The target is a tRNA-binding domain-containing protein: MRVGVVADAQEFPEARRPAYRLWIDFGPLGVKRSSAQITHRYRPADLIGRSVVAVVNFPPKRIGPFVSEVLVLGAWNDAGEVILLHPDAPVAPGSKIG

The starting antibody Fv, numbered sequentially along each chain: VH: QVQLQESGPGLVKPSETLSLTCTVSGFSVSGASWHWVRQAPGKGLEWLGVIYYRGITRYNTPFTSRLTISVDTSKNQFSLKLSSVTAADTAVYYCARRRGGAFDHWGQGTLVTVSS VL: EIVLTQSPDFQSVTPKEKVTITCRASQSVDDDLHWYQQKPDQSPKLLIKHASELASGIPSRFSGSGSGTDFTLTINSLEAEDAATYYCQQSRRFPYTFGQGTKLEIK

In silico complex, binder last:
């Protein structure tokens, strides 16, 4: 698992469930794409520059015209909405999660 | 309609700091990542660096000690400062927006000449 | 750093001909390879993103193909307005890099 910084976030109308298309900067690992079902509490502008935690070692998955390369992690609140995980303080993009 | 426009001095003396501003209209700087790219006369394109809305920056390796990119959300602008310039920094400087993985909007470019 | 090498550096072509420009990456960039057109005294213009996706407003005579290390830009019936320099660019890894450019002239 690695920390990344969201470089871009866009609507994903082709997804079967509500989702965003994300481009995430993982420093030395490069920028990777993700489909994330985080539309309940987040809007694209809220995501730009935000640190996220992702699993980066899974096989790429095609979702319509988009290739998702990493899994962005979150926890469900009592309303069943996804809350994104992030470091407590700033860390460099690509930092390992221990 | 999204528009980007570079502004700043066209002539900078050697050893001084080159300072440029990109003014963004028709789109909020909070909605994308913002880049500087330059092109020396008769040469190709060189990526300088990026700033994300929240202030995180990344710079091309040769510029890490000299380059600062910043954003001013109240003016919807982002800026470049390049210190200790030499004649090798003479170029057309472009600001660009990255969305959907590519540079989809570019400023018109501004020529900066480094000369005594 | 990922080096992008374009071929040819220069090509003089007749209108209506098919033109092929190649871009080779020094290591895999998957499909994170984009093409730009730059006319004299103008800023670059996005043509193709992610190897093969035509950008908004770009004529269908332009197409792109490839993945990994080998990429091709094709212009299927060249028009006079296509005289320009063409650049490939990778966004897979920092620093972002451009090819050296291919200058296209019309006869």
């Amino acid at each position: 698992m690695r920390v990344g910084v969201v470089a871009d976030a866009q609507e994903f109308p082709e997804a079967r469930r509500p989702a965003y298309r994300l481009w995430i900067d993982f420093g030395p690992l490069g920028v990777k794409r993700s489909s994330a079902q985080i539309t309940h509490r987040y809007r694209p502008a809220d995501l730009i520059g935000r640190s996220v935690v992702a699993v980066v070692n899974f096989p790429p998955k095609r979702i319509g015209p988009f290739v998702s390369e990493v899994l962005v992690l979150g926890a469900w609140n009592d309303a069943g909405e996804v809350i994104l995980l992030h470091p407590d303080a700033p860390v460099a993009p690509g930092s390992k999660i221990g | 309609q999204v528009q980007l426009q570079e502004s700043g001095p066209g002539l900078v003396k050697p050893s001084e700091t080159l300072s440029l501003t990109c003014t963004v209209s028709g789109f909020s700087v909070s909605g994308a990542s913002w880049h500087w790219v330059r092109q020396a006369p008769g040469k190709g394109l060189e990526w300088l660096g990026v700033i994300y809305y929240r202030g995180i920056t990344r710079y091309n390796t040769p510029f890490t000690s000299r380059l600062t990119i910043s954003v001013d959300t109240s003016k919807n602008q982002f800026s470049l400062k390049l210190s200790s310039v030499t004649a090798a920094d003479t170029a057309v400087y472009y600001c660009a927006r990255r969305r959907g993985g590519a540079f989809d909007h570019w400023g018109q470019g501004t020529l900066v000449t480094v000369s005594s | 750093e990922i080096v992008l090498t374009q071929s040819p550096d220069f090509q003089s072509v007749t209108p209506k001909e098919k033109v092929t420009i190649t871009c080779r990456a020094s290591q895999s960039v998957d499909d994170d390879l984009h093409w730009y057109q730059q006319k004299p005294d103008q800023s670059p213009k996005l043509l193709i993103k992610h190897a093969s996706e035509l950008a908004s407003g770009i004529p269908s005579r332009f197409s792109g193909s490839g993945s990994g290390t080998d990429f091709t830009l094709t212009i299927n019936s060249l028009e006079a307005e296509d005289a320009a320099t063409y650049y490939c660019q990778q966004s897979r890894r920092f620093p972002y890099t451009f090819g050296q450019g291919t200058k296209l002239e019309i006869k």

Every structure and every change in binding described here is predicted by computation, not measured.

## Trial 1: VL R92G

What happens when R92 in CDR-L3 loses its side chain? The mutation is expected to reduce affinity. The arginine forms a salt bridge with the target's E69 and hydrogen-bonds to the backbone of target V31, despite the like charge of target K32 nearby. The glycine variant cannot be placed reliably, which suggests these bonds outweigh the repulsion. The starting design remains the current lead.

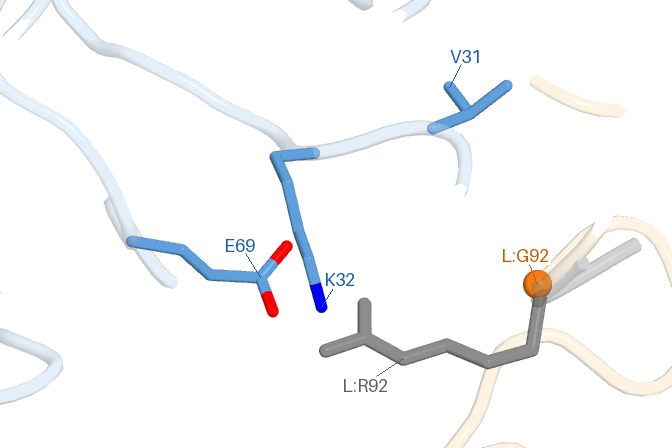
VL R92G beside target V31, K32 and E69, with the old side chain in gray, the new residue in orange and the target's residues in blue. Each close-up shows one of several predicted models, with close polar atoms joined by dashes; the text follows the consensus of the predictions, so the two can differ.

## Trial 2: VH R54D

What does reversing a charge in CDR-H2 do? It is expected to reduce affinity sharply. VH R54 hydrogen-bonds to the target backbone at D46 and I48 and rests against G49. Aspartate gives no dependable binding geometry, perhaps because it is short and cannot donate hydrogen bonds to backbone carbonyls.

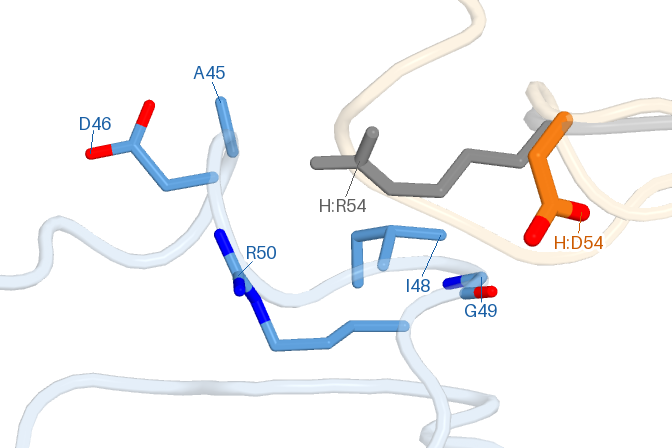
VH R54D overlaid on the earlier pose, with target D46, I48, G49 and R50.

## Trial 3: VL D30T

How does a neutral threonine compare with this CDR-L1 aspartate? It is expected to enhance affinity. VL D30 sits close to the target's E69, another negative charge, while threonine only grazes target R33. The gain probably comes from removing repulsion, and the variant becomes the current lead.

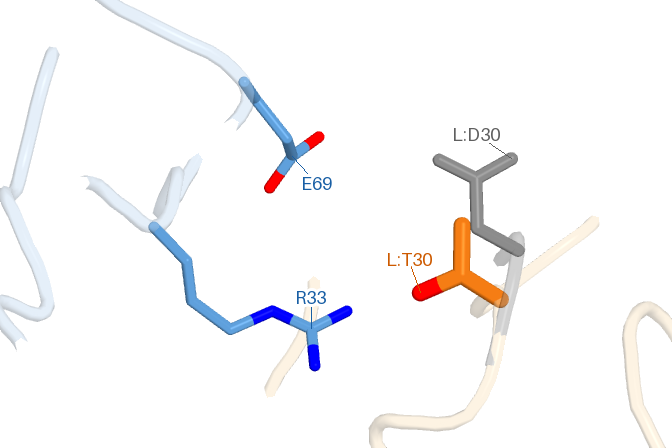
VL D30T with target R33 and E69.

## Trial 4: VH Y53W

Does a larger ring matter at this CDR-H2 position? Predicted affinity stays about the same. Tyrosine brushes the target's I48 and tryptophan settles against it, but the added contact brings no clear benefit, so tyrosine stays.

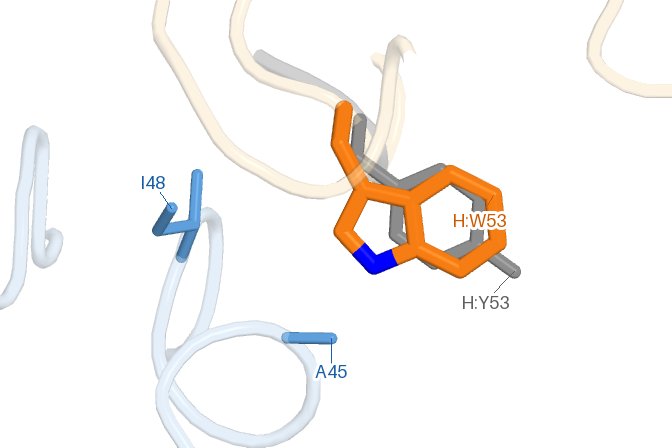
VH Y53W with target A45 and I48.

## Trial 5: VH R99Y

What if R99 in CDR-H3 becomes aromatic? Little change in affinity is expected. Arginine hydrogen-bonds to the target's Q10, and tyrosine lies against that residue instead. The trade appears even, and the current lead is unchanged.

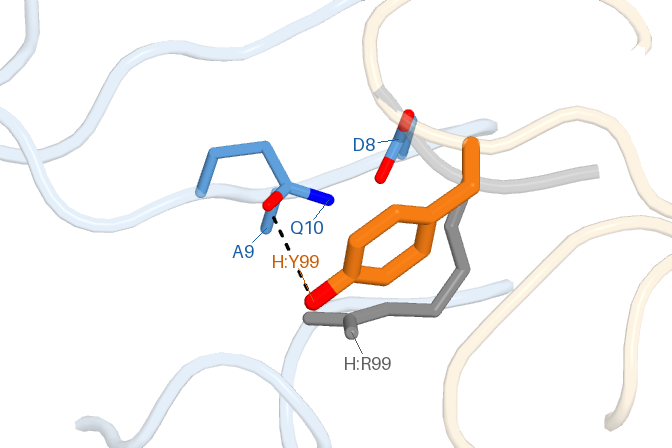
VH R99Y with target D8, A9 and Q10.

## Trial 6: VL S91Y and R92S

What comes of changing two CDR-L3 neighbors together? The pair is expected to reduce affinity greatly. VL S91 only skims the target's V31, while VL R92 bonds to both V31 and E69. The variant has no trustworthy pose. A lost salt bridge and crowding by tyrosine are both plausible causes, and this trial cannot separate them.

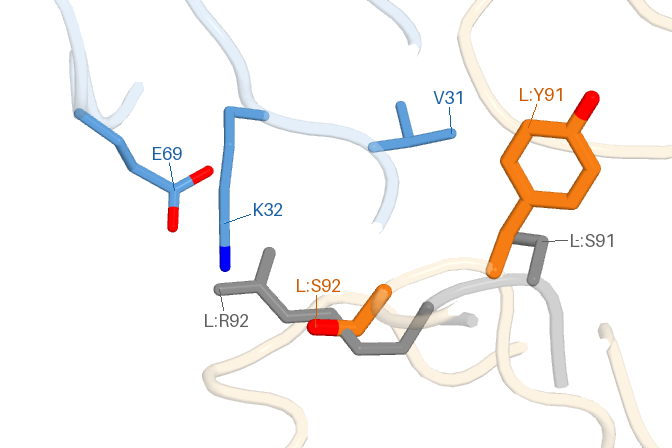
VL S91Y and R92S with target V31, K32 and E69.

## Trial 7: VL F94L

How does leucine fare in place of the CDR-L3 phenylalanine? This mutation is expected to enhance affinity, and it joins the current lead. The ring presses on the target's D25 and V31, whereas leucine hardly reaches them. Elsewhere, VH R99 gains a salt bridge with target D8. The smaller side chain may let the antibody sit in a way that favors this charge pair.

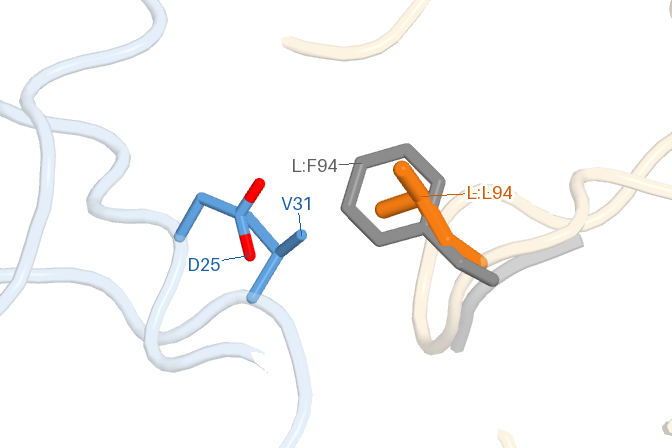
VL F94L with target D25 and V31.

## Trial 8: VH R58V and G100M

What do hydrophobic replacements in CDR-H2 and CDR-H3 do? Together they are expected to reduce affinity by a wide margin. VH R58 forms a salt bridge with the target's D25, and the backbone of VH G100 hydrogen-bonds to target D8. No reliable complex emerges for the variant. Valine cannot supply the charge and methionine may not fit, but their shares of the loss are unknown.

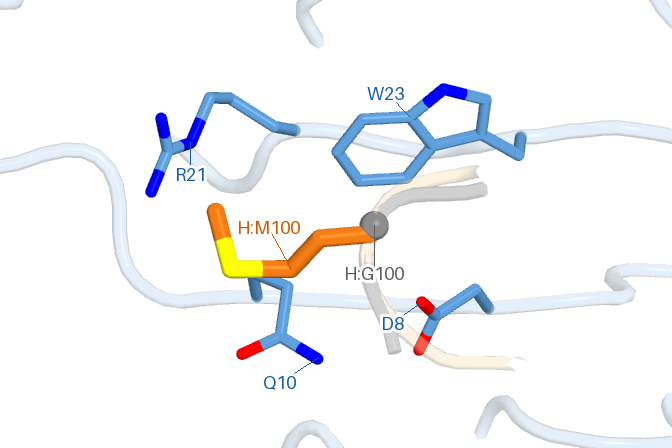
VH G100M with target D8, Q10, R21 and W23.

## Trial 9: VH R58Y

What if VH R58 alone changes, this time to tyrosine? That is expected to reduce affinity steeply. Tyrosine can donate a hydrogen bond but cannot reproduce arginine's salt bridge with the target's D25, and the variant's placement is uncertain. The positive charge looks important here.

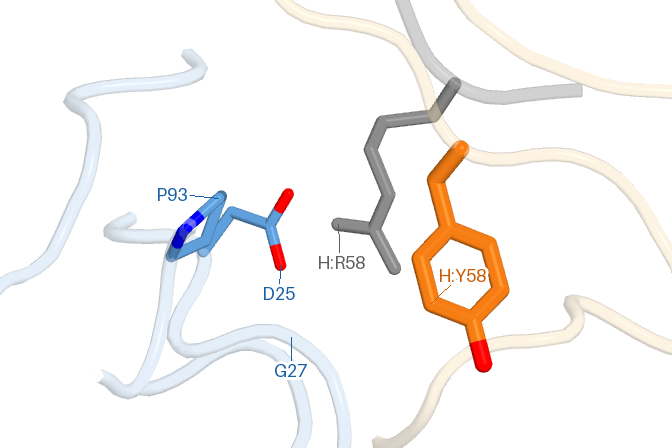
VH R58Y with target D25, G27 and P93.

## Trial 10: VL D31W and R92S

How does a tryptophan in CDR-L1 combine with a serine in CDR-L3? The combination is expected to reduce affinity. VL W31 rests on the target's V67 but gives up aspartate's salt bridge with R33. VL S92 keeps the backbone-to-backbone hydrogen bond with target V31 but loses the bridge to E69.

The bridge from VH R99 to target D8 also disappears. New contacts form from VH G101, VL H50 and VL R93 to the target's D8, W23 and G30, respectively, but apparently do not make up for the lost charge pairs.

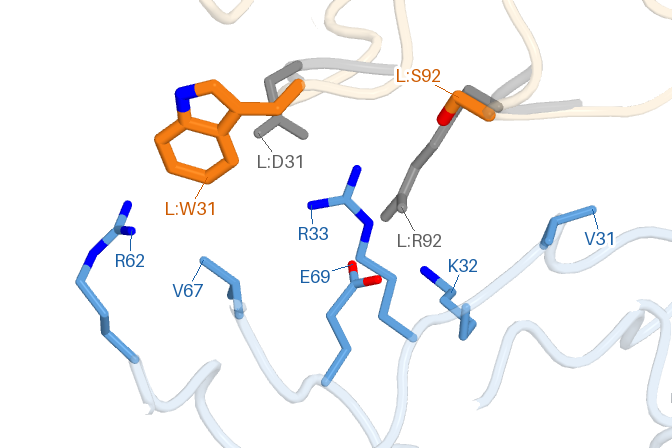
VL D31W and R92S with target V31, R33, V67 and E69.

## Trial 11: VH Y52T

What happens when this CDR-H2 residue keeps a hydroxyl but drops its ring? The change is expected to reduce affinity substantially. VH Y52 lies across the target's V5, A7 and D25 and hydrogen-bonds to D25. Threonine yields no convincing pose, and is probably too short to cover that strand surface while reaching the aspartate.

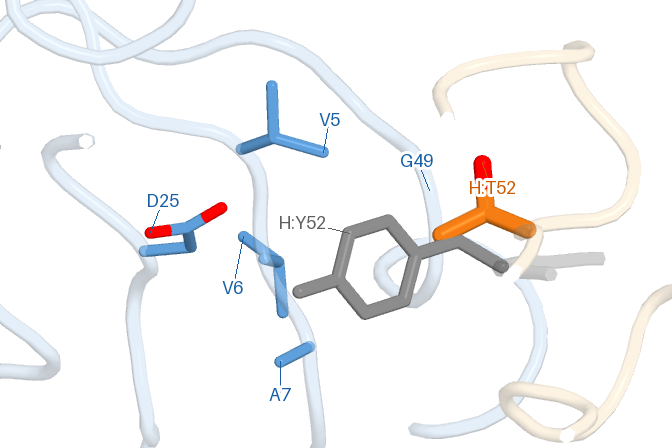
VH Y52T with target V5, A7 and D25.

## Trial 12: VH R99H

How does histidine compare with arginine in CDR-H3? Affinity is expected to hold roughly steady. The salt bridge with the target's D8 gives way to packing and a hydrogen bond with Q10. VH S33 also gains a hydrogen bond to the backbone of target A7, and the VH G101 backbone gains one to D8. These changes seem to balance, and the current lead keeps arginine.

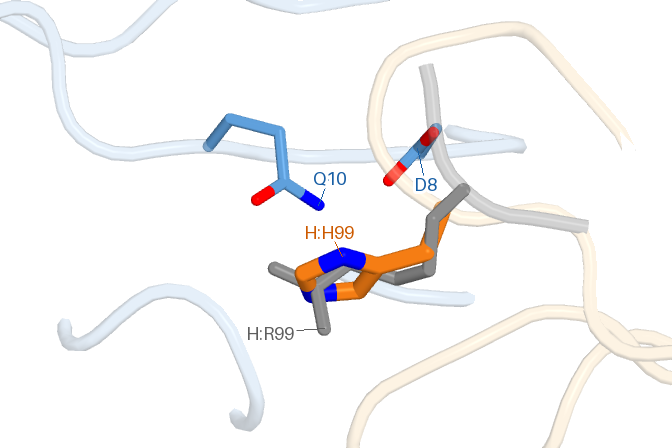
VH R99H with target D8 and Q10.

## Trial 13: VL R93Y

What does an aromatic ring do at position 93 of CDR-L3? It is expected to enhance affinity, and is carried forward. Arginine hydrogen-bonds to the backbone of the target's P28, whereas tyrosine lies along L29 and G30. VH S30 also picks up contact with target A45. A leucine next to a glycine plausibly offers a good surface for a flat ring.

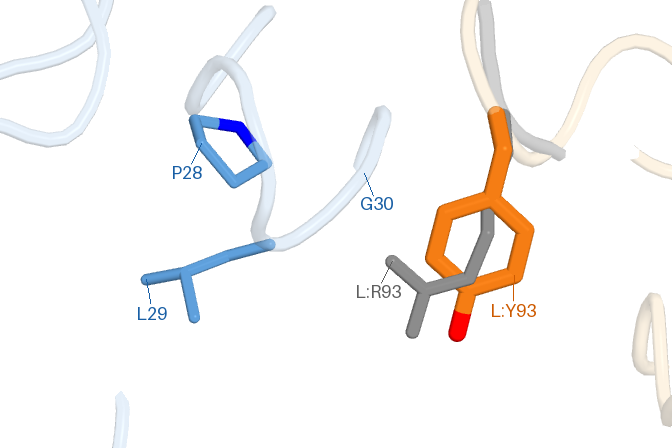
VL R93Y with target P28, L29 and G30.

## Trial 14: VH R58S

What about a small polar residue at VH 58? Serine is expected to reduce affinity markedly. It makes no lasting contact where arginine pairs with the target's D25. VH S30 and R54 also lose contacts around target A45 and D46, suggesting that the salt bridge helps position more of VH than this one residue.

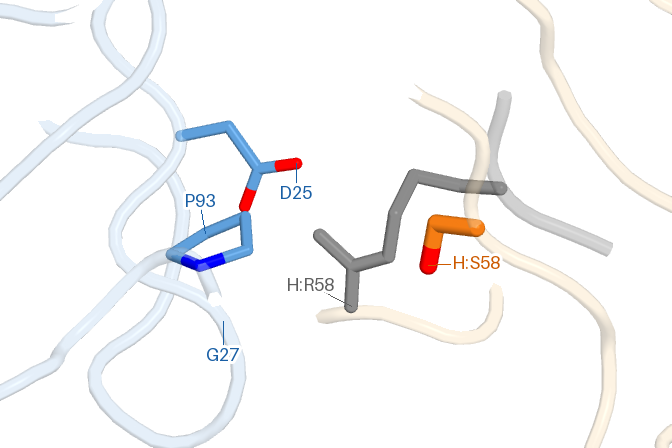
VH R58S with target D25, G27 and P93.

## Trial 15: VL R92Y

How does tyrosine fare at VL 92? It is expected to reduce affinity strongly. Tyrosine keeps the backbone-to-backbone bond with the target's V31, leans on that valine and hydrogen-bonds to target K32 and E69. It lacks arginine's salt bridge to E69 and side-chain bond to the V31 backbone, which seem to be worth more than the replacements.

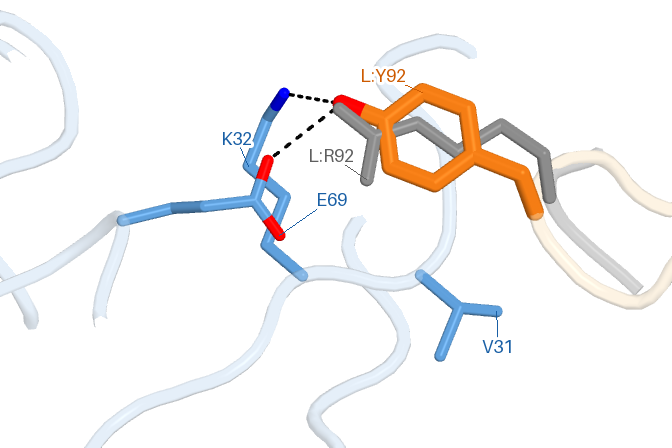
VL R92Y with target V31, K32 and E69.

## Trial 16: VL R92Y and Y96I

What if that tyrosine comes with an isoleucine farther along CDR-L3? The pair is expected to reduce affinity, though less severely than VL R92Y alone. VL Y92 makes the same contacts, again without the salt bridge, and VL I96 loses its predecessor's faint touch on the target's V31. These contacts do not explain the milder loss. The current lead stands.

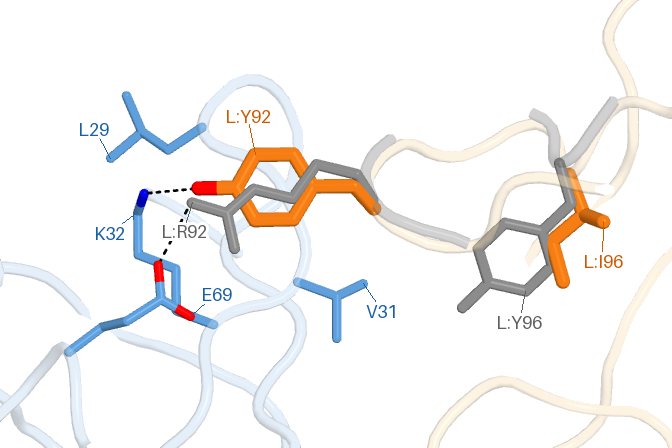
VL R92Y and Y96I with target L29, V31, K32 and E69.

## Trial 17: VH I56P

What does a proline do in CDR-H2? It is expected to enhance affinity, and enters the current lead. Isoleucine sits against the target's V5, while proline touches both V5 and G49. Nearby, VH R54 loses its contacts with target D46 but also escapes the like charge of target R50. A closer fit, a stiffer loop or less repulsion could each contribute.

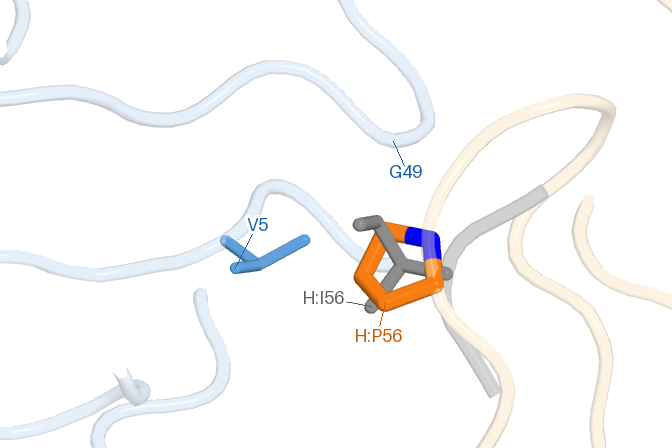
VH I56P with target V5 and G49.

## Trial 18: VH Y53G and R98S

What follows from trimming large side chains in CDR-H2 and CDR-H3? Together the mutations are expected to enhance affinity, and both are kept. VH Y53 by now rests on the target's I48, which glycine only grazes. VH R98 brushes target A7, D8, W23 and V31, and serine brushes only D8. The contacts do not explain the gain, and neither mutation can be credited alone.

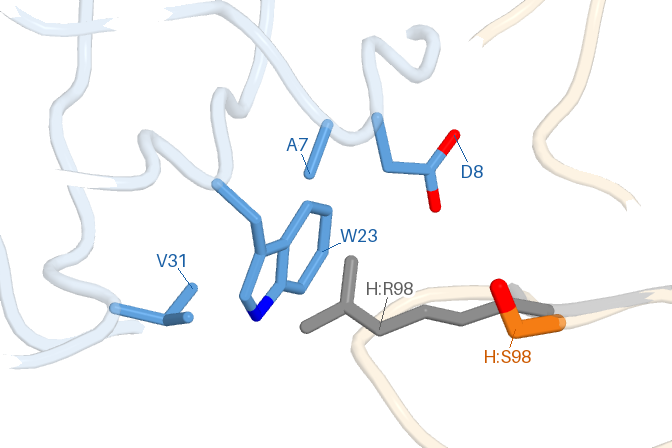
VH R98S with target A7, D8, W23 and V31.

## The resulting design

The best design overall comes from trial 18. It carries VH Y53G, I56P and R98S with VL D30T, R93Y and F94L, and is predicted to bind far better than the start.

Its sequence: VH: QVQLQESGPGLVKPSETLSLTCTVSGFSVSGASWHWVRQAPGKGLEWLGVIYGRGPTRYNTPFTSRLTISVDTSKNQFSLKLSSVTAADTAVYYCARSRGGAFDHWGQGTLVTVSS VL: EIVLTQSPDFQSVTPKEKVTITCRASQSVTDDLHWYQQKPDQSPKLLIKHASELASGIPSRFSGSGSGTDFTLTINSLEAEDAATYYCQQSRYLPYTFGQGTKLEIK

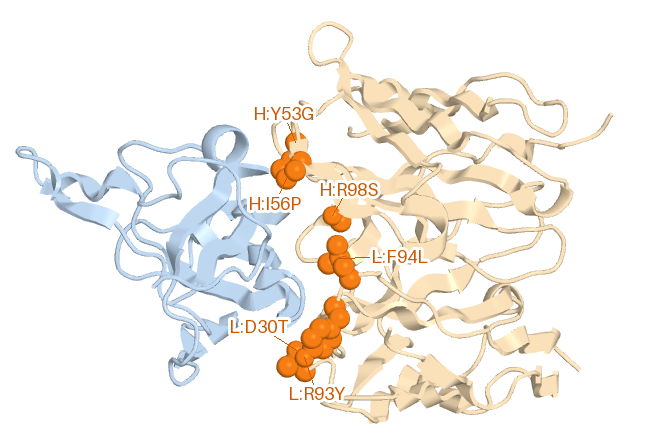
The final complex, with the target in pale blue, the binder in pale orange and the side chains that differ from the start as orange spheres.

## What this target wants from a binder

The predictions favor matching the target's exposed charges. The clearest preferences are arginine at VH 58 for target D25 and arginine at VL 92 for target E69 and the V31 backbone, since every variant replacing either fares worse. In the final model, VL D31 and D32 pair with target R33, and VH R99 with target D8, although tyrosine and histidine each do about as well as arginine at VH 99. Hydrogen bonds from VH S33 to target A7 and from the VH G100 backbone to target D8 round out the polar contacts.

For packing, the predictions favor tyrosine at VH 52 over target V5, A7 and D25, proline at VH 56 against target V5 and G49, and tyrosine at VL 93 along target L29 and G30. Less bulk is preferred at VL 94, and at VH 53 and 98 when changed together.

They argue against aspartate at VL 30 near target E69, aspartate at VH 54, and shrinking VH Y52 to threonine. They also disfavor trading the salt bridges to target D25 and E69 for neutral side chains, even when the replacement makes new contacts of its own.